# A minibinder for a cyanobacterial antibiotic biosynthesis monooxygenase

Our target is the antibiotic biosynthesis monooxygenase from Cyanophyceae.

Target sequence: MVASGPIPQAVSPQEDRSTMTGVVRTIGKVIAKPGKADALKALLMEVTELARENPGCLRFELLQGHANPGEFVTLGTWQDDAAFQSHFRSGYIDEFMREIPDLVDHPPDIQWYSPVM

Starting binder: VERLIREVVEEVQKESYLSPKLIENAASYGRVKFEVLEYEHGGDAERVEREFREFFRDFLRRLAQ

The predicted pose of the binder on its target:
């Protein structure tokens, strides 16, 4: 069992690059066809594991909806634009794209953001 | 960007079958890539268009394998 590491002491707000510039955050939403939630979940778990291995990936999470268990959300944090773009060129995205026509009725909805705080 | 997506799809589809659903899903990623290129190279429309076509052509070709 490993607890979170020490939290850095707060310094002046303007000093943390990861909260001010360069960092890209992403939200992806993917909704399974009826009866395909388990298959989509498994595929997204594979994407999540491989995205976390991407050198510029600071964090990648997979969430499942409570109101709709067929709805999944990914939350990504990338150190910069280049890291985010390398994600698009990765083999795990290619595999994801080849698999999802049978798993979804609508294209994945992917949005990207700059952190504000 | 819809024109660019359509043109690249037509180009790749001459050599490989791409199902309509695959195209639709790949296009959603393509639109995000285009936004990133515009953010990075805003004001250089020729570069954005060239880099998008290169990316999307390669992407579709890999998906068709």

Every structure and binding outcome here is a computational prediction, and none has been measured.

## Around target F88 and R89

We begin with the binder replacement F55→V. For this design, predicted binding is far lower than for the starting binder, our first reference. The phenylalanine rests against target F88 and R89, and with valine there is no reliable pose to inspect. Perhaps valine is too short to fill that space.

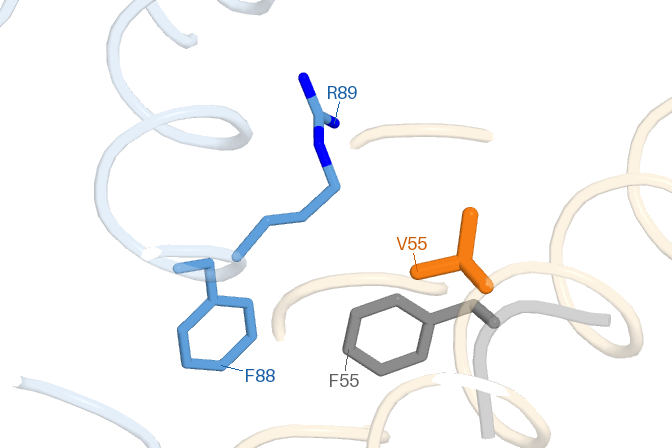
F55→V beside target F88 and R89, with the old side chain gray, the new one orange and target residues blue. In every panel, a dashed line is a polar contact in that particular model; only those that persist from model to model count as bonds in the text.

Scoring K33→M suggests better binding. The binder's lysine hydrogen-bonds to target Q85, but holds a positive charge near target R89. Methionine packs against target Q85 and F88, plausibly trading repulsion for a nonpolar fit. Although binder K21 loses its salt bridge to target D105, this becomes our reference.

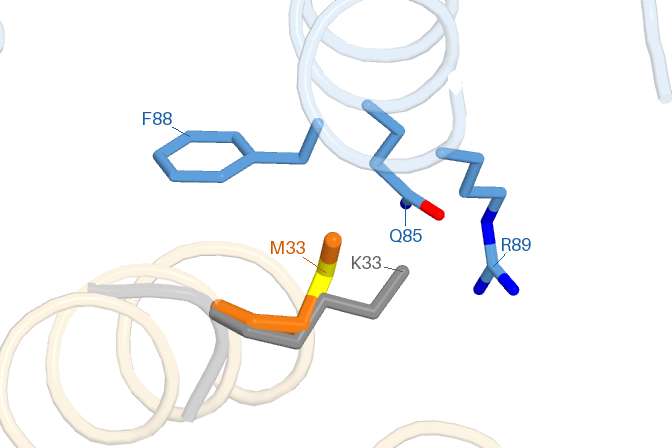
K33→M with target Q85, F88 and R89.

When E35→V/R62→K enters the reference, predicted binding is greatly weakened, and the pose becomes uncertain. Binder E35 normally hydrogen-bonds to target W112 and packs against it, while binder R62 forms a salt bridge with target D94. We cannot tell which replacement does the damage.

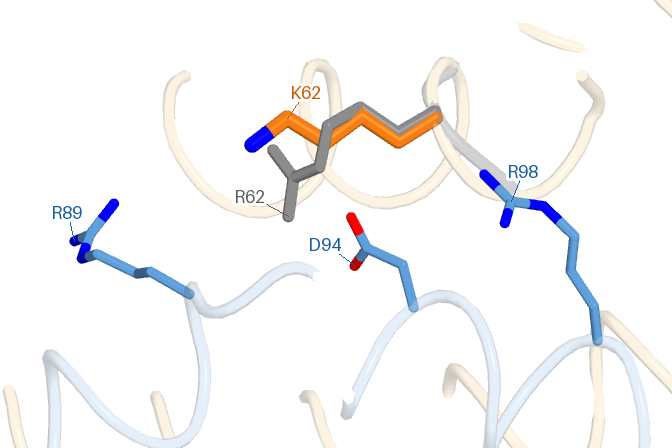
R62→K laid onto the earlier pose, near target R89, D94 and R98.

## Along the binder's second helix

For V36→E, expected binding is much lower, and no convincing complex emerges. The valine sits among target F84, Q85 and W112. A carboxylate would probably pay heavily for shedding water beside those aromatic rings.

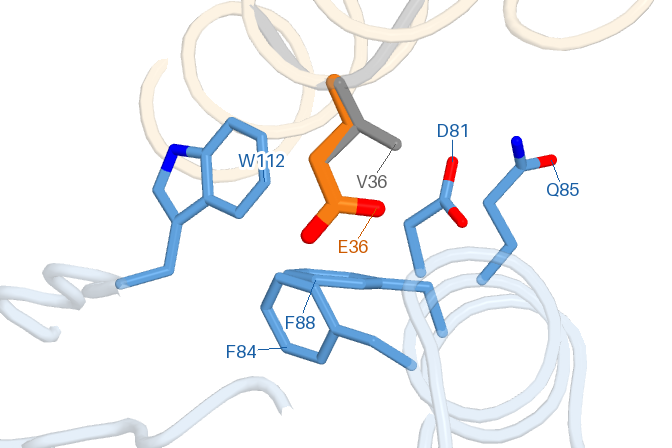
V36→E overlaid on the earlier pose, with target F84, Q85 and W112.

Scoring N25→D suggests far poorer binding. The asparagine touches target I100, whereas the aspartate design cannot be placed reliably. The two side chains are nearly the same shape, so we suspect the new charge beside a nonpolar surface.

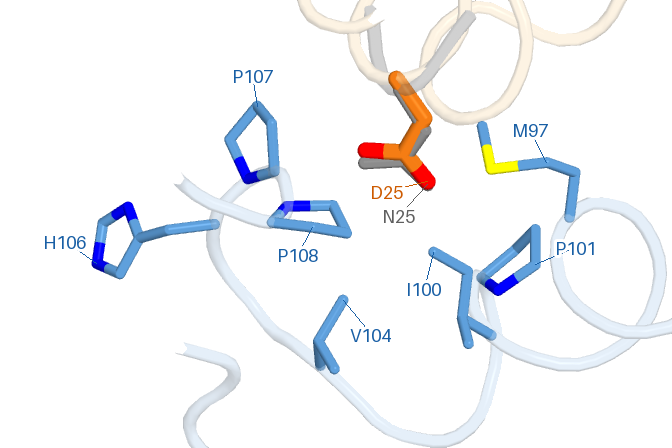
N25→D laid onto the earlier pose, near target I100, P101 and V104.

When we introduce N25→R instead, modelled binding is again greatly weakened, with no dependable pose. Both signs of charge fare badly, which suggests that the surface around target I100 prefers a neutral partner.

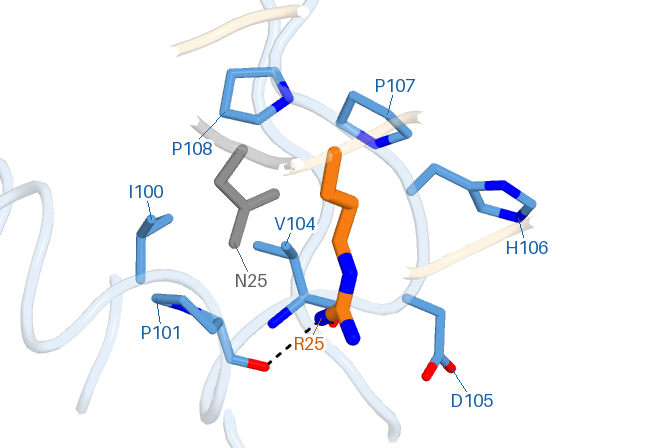
N25→R with target I100, P101 and the loop from V104 to P108.

For V32→L, predicted binding is steady. Leucine keeps valine's contacts with target F84, F88 and I110 and also reaches W112, while binder Y29 loses touch with target P108. The extra reach brings no clear benefit, so valine stays.

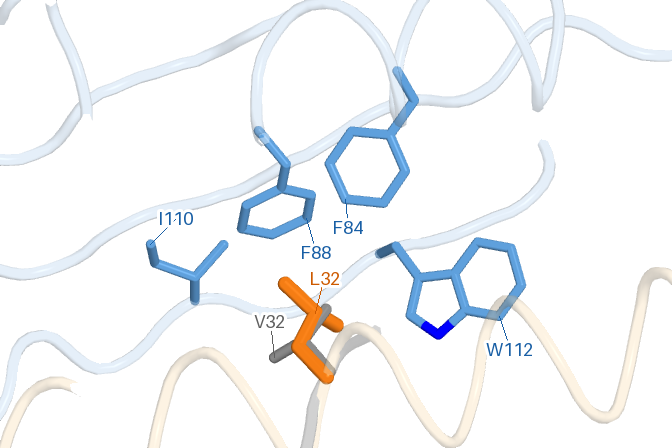
V32→L among target F84, F88, I110 and W112.

Scoring A26→F/E40→N suggests much poorer binding, and leaves the pose unresolved. Binder A26 only grazes target M97, and binder E40 lies against target D81 and hydrogen-bonds to Q85. A bulky ring might crowd the interface, or the shorter asparagine might miss that bond, but the pair does not separate these possibilities.

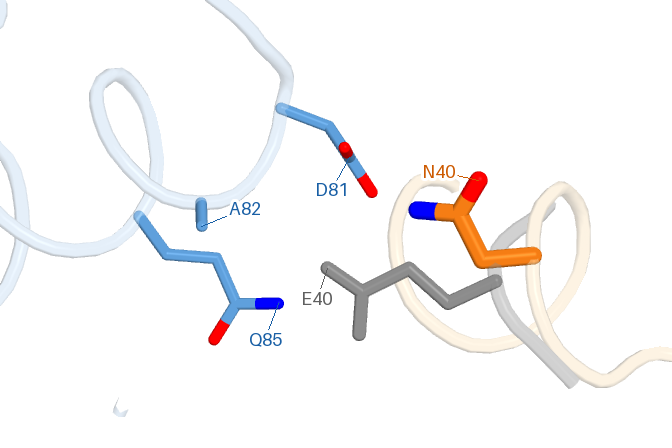
E40→N overlaid on the earlier pose, beside target D81, A82 and Q85.

## The target's helical face and adjoining loop

When R62→A goes into the reference, computed binding is essentially unchanged. The salt bridge to target D94 disappears, yet alanine still touches D94 and keeps the backbone hydrogen bond to target R98, which binder L63 now contacts too. The salt bridge therefore looks dispensable, although the reference keeps its arginine.

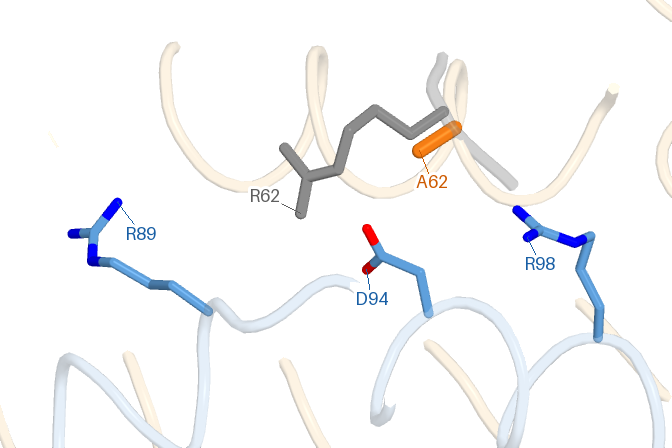
R62→A with target R89, D94 and R98.

For K21→Y, predicted binding is far lower. Lysine lies along target P101 and D105 and hydrogen-bonds to the backbone of V104 and D105. Tyrosine merely brushes P101, so its broad, rigid ring may fit poorly against this loop.

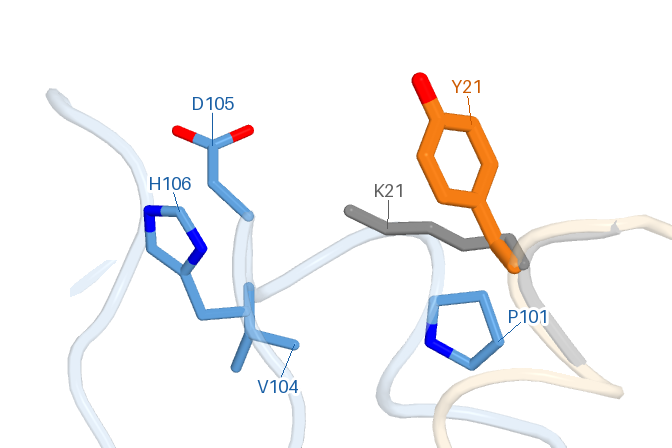
K21→Y beside target P101, V104, D105 and H106.

Scoring F55→I suggests unchanged binding, and phenylalanine stays. Both side chains pack against target R89 here, though binder M33 loses contact with target Q85. Recall that valine fares badly in the starting binder. Isoleucine's extra carbon may supply just enough bulk, but the backgrounds differ as well.

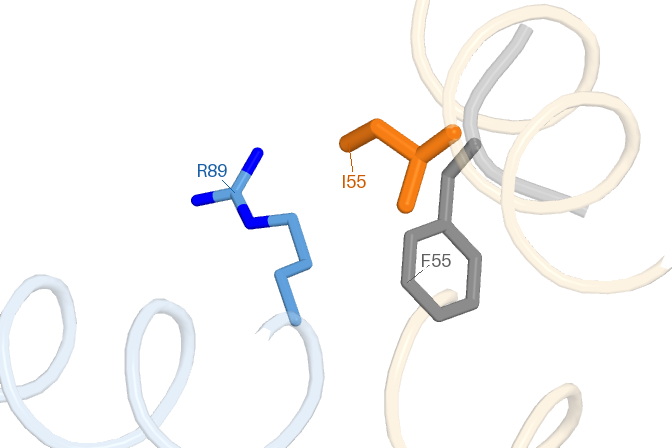
F55→I next to target R89.

With M33→H in the reference, modelled binding is left about the same. Histidine keeps the contact with target Q85 and gives up F88. This hints that shedding lysine's positive charge matters more than methionine's particular packing. We continue with methionine.

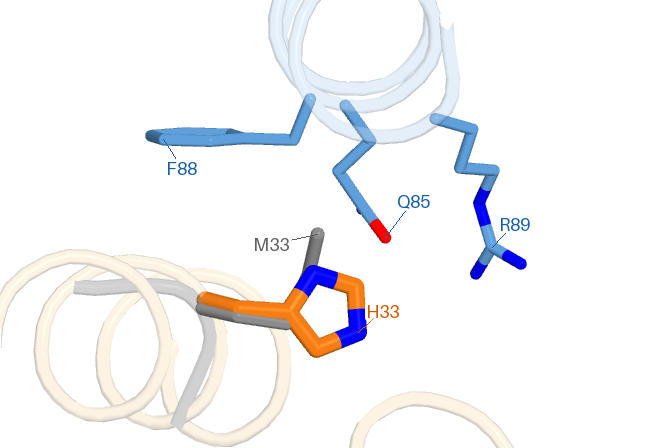
M33→H with target Q85, F88 and R89.

## From the target's prolines to its aromatic patch

For S28→W/Y29→L, expected binding is lower. Serine's hydrogen bond to the backbone of target P108 gives way to tryptophan packing against target P107 and D109. Leucine retains tyrosine's contacts with target F88 and M97 but loses I93, P108 and I110. Either replacement could be responsible, and we set the pair aside.

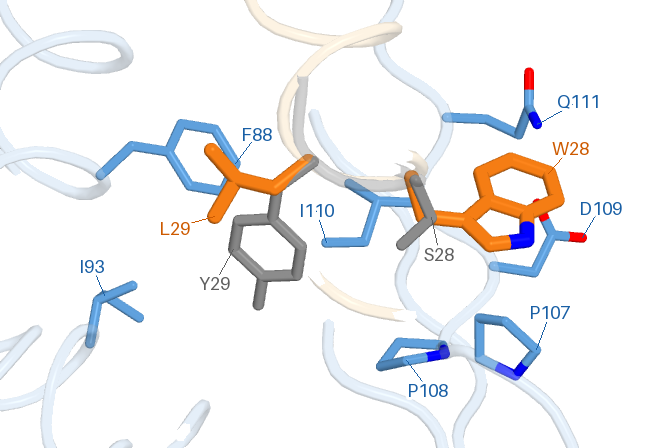
S28→W/Y29→L near target F88, I93 and the stretch from P107 to Q111.

Scoring N25→F/E40→T suggests better binding. Where asparagine touches only target I100, phenylalanine spreads across I100, P101, V104, H106, P107 and P108, a largely nonpolar patch that should suit a neutral ring. Threonine keeps the hydrogen bond to target Q85 and adds one to target D81, where glutamate puts like charges together. Both changes make chemical sense, and neither gets sole credit. Together they give us a new reference.

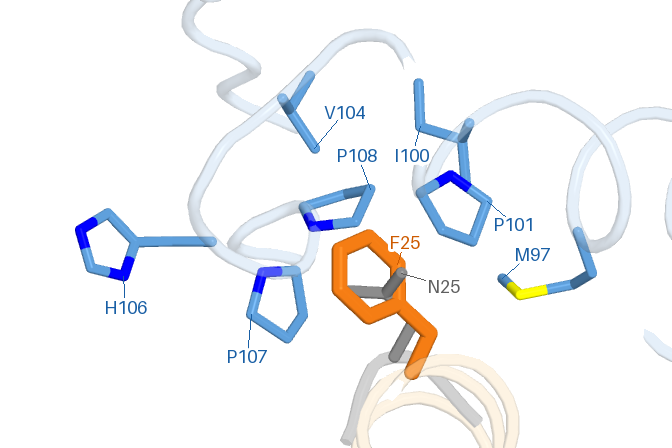
N25→F among target I100, P101, V104, H106, P107 and P108.

When S28→Y/V36→W is introduced, predicted binding is sharply weakened. Tyrosine extends serine's contact with target P107 along to I110 and adds hydrogen bonds. Tryptophan keeps target F84 and W112, loses Q85, and reaches V24 and D81. Meanwhile, binder V32 loses target F84, binder M33 loses target Q85, and binder K21 loses its bond to the backbone of target V104. The added bulk may be prying neighboring side chains away.

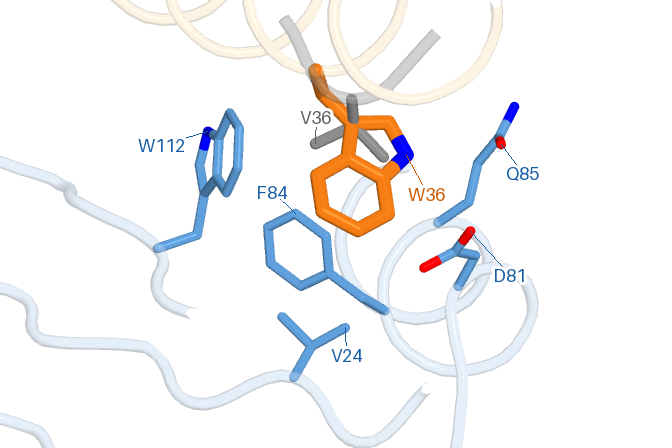
V36→W with target V24, D81, F84, Q85 and W112.

For K21→V/V36→A, computed binding holds steady, so the reference stands. Valine keeps contact with target P101, giving up lysine's backbone hydrogen bonds but also its like-charge encounter with target K33. Alanine still touches target F84, Q85 and W112, and gains a backbone hydrogen bond to Q85. Small nonpolar residues seem acceptable at both positions, at least together.

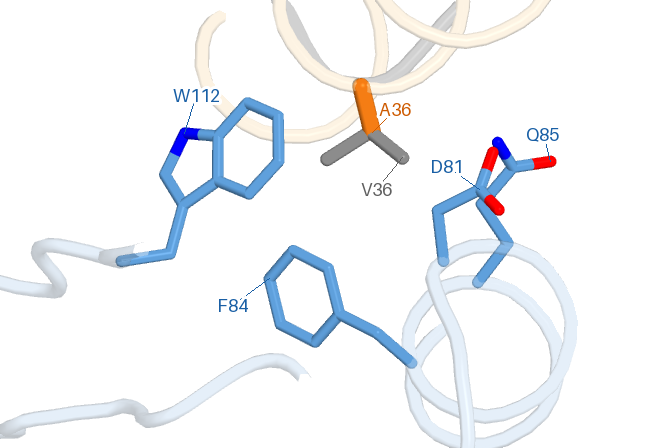
V36→A with target D81, F84, Q85 and W112.

Scoring Y29→L alone suggests better binding, and this design becomes the reference. Leucine holds on to target F88 and M97 while dropping I93 and I110, so the contacts do not explain the gain. The earlier setback with this leucine may come from its tryptophan partner, although the reference has also changed in between.

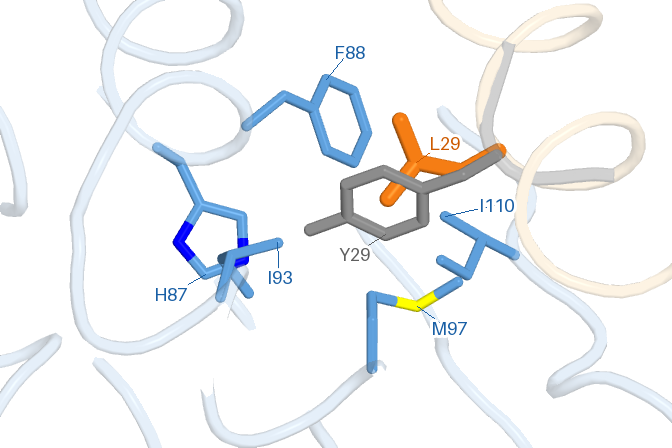
Y29→L near target F88, I93, M97 and I110.

## The binder's third helix

When F55→W enters the reference, modelled binding is essentially unchanged. Phenylalanine touches target F88 and R89, and tryptophan touches only R89. The larger ring appears to be tolerated without helping, so we keep phenylalanine.

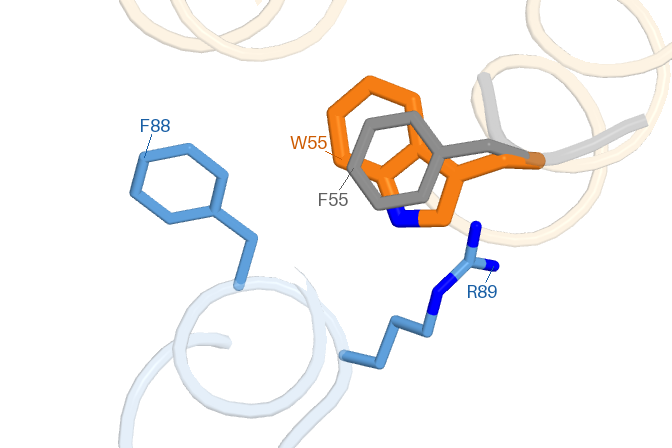
F55→W beside target F88 and R89.

For A45→P, predicted binding is steady. Neither residue makes a lasting contact with the target, which probably explains the indifference, and alanine stays.

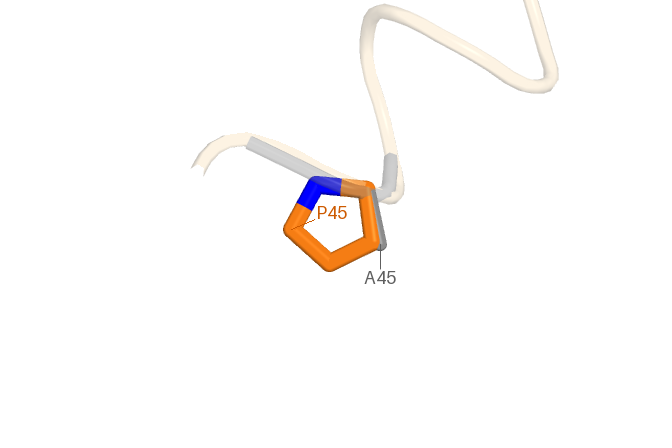
A45→P, with no target residue close enough to draw.

## The interface as a whole

The best design overall carries N25→F/Y29→L/K33→M/E40→T. It is predicted to bind far better than the starting binder, with a confidently modelled interface.

Final binder: VERLIREVVEEVQKESYLSPKLIEFAASLGRVMFEVLEYTHGGDAERVEREFREFFRDFLRRLAQ

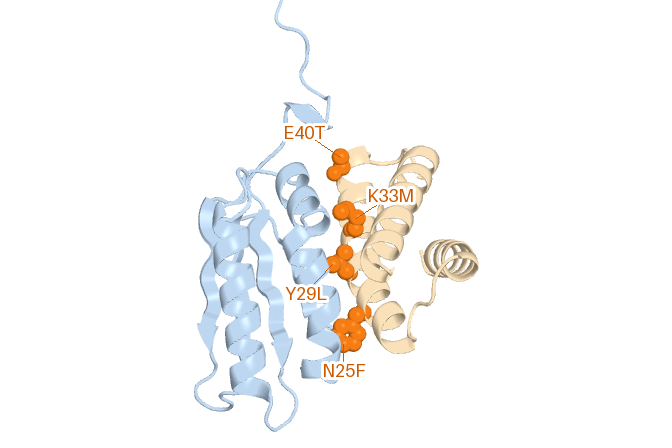
The final complex, with the target pale blue, the binder pale orange and the side chains that differ from the start as orange spheres.

So what does this target want? The predictions favor a mostly nonpolar stripe along the binder's second helix. Binder F25 covers the target patch from I100 to P108, binder L29 meets target F88 and M97, and binder V32 and V36 sit among the target's aromatic rings. They also favor a neutral residue at binder position 33, near target R89, and threonine at 40, beside target D81, though that threonine is only tested together with F25.

Around this stripe, binder E35 and Y39 rest on target W112, and binder F59 and L63 on target M97. At binder position 55, the predictions favor a hydrophobic side chain larger than valine, while position 62 can do without its salt bridge. They argue against charge at binder position 25, glutamate at 36, tyrosine at 21, and large aromatics at 28 and 36 together.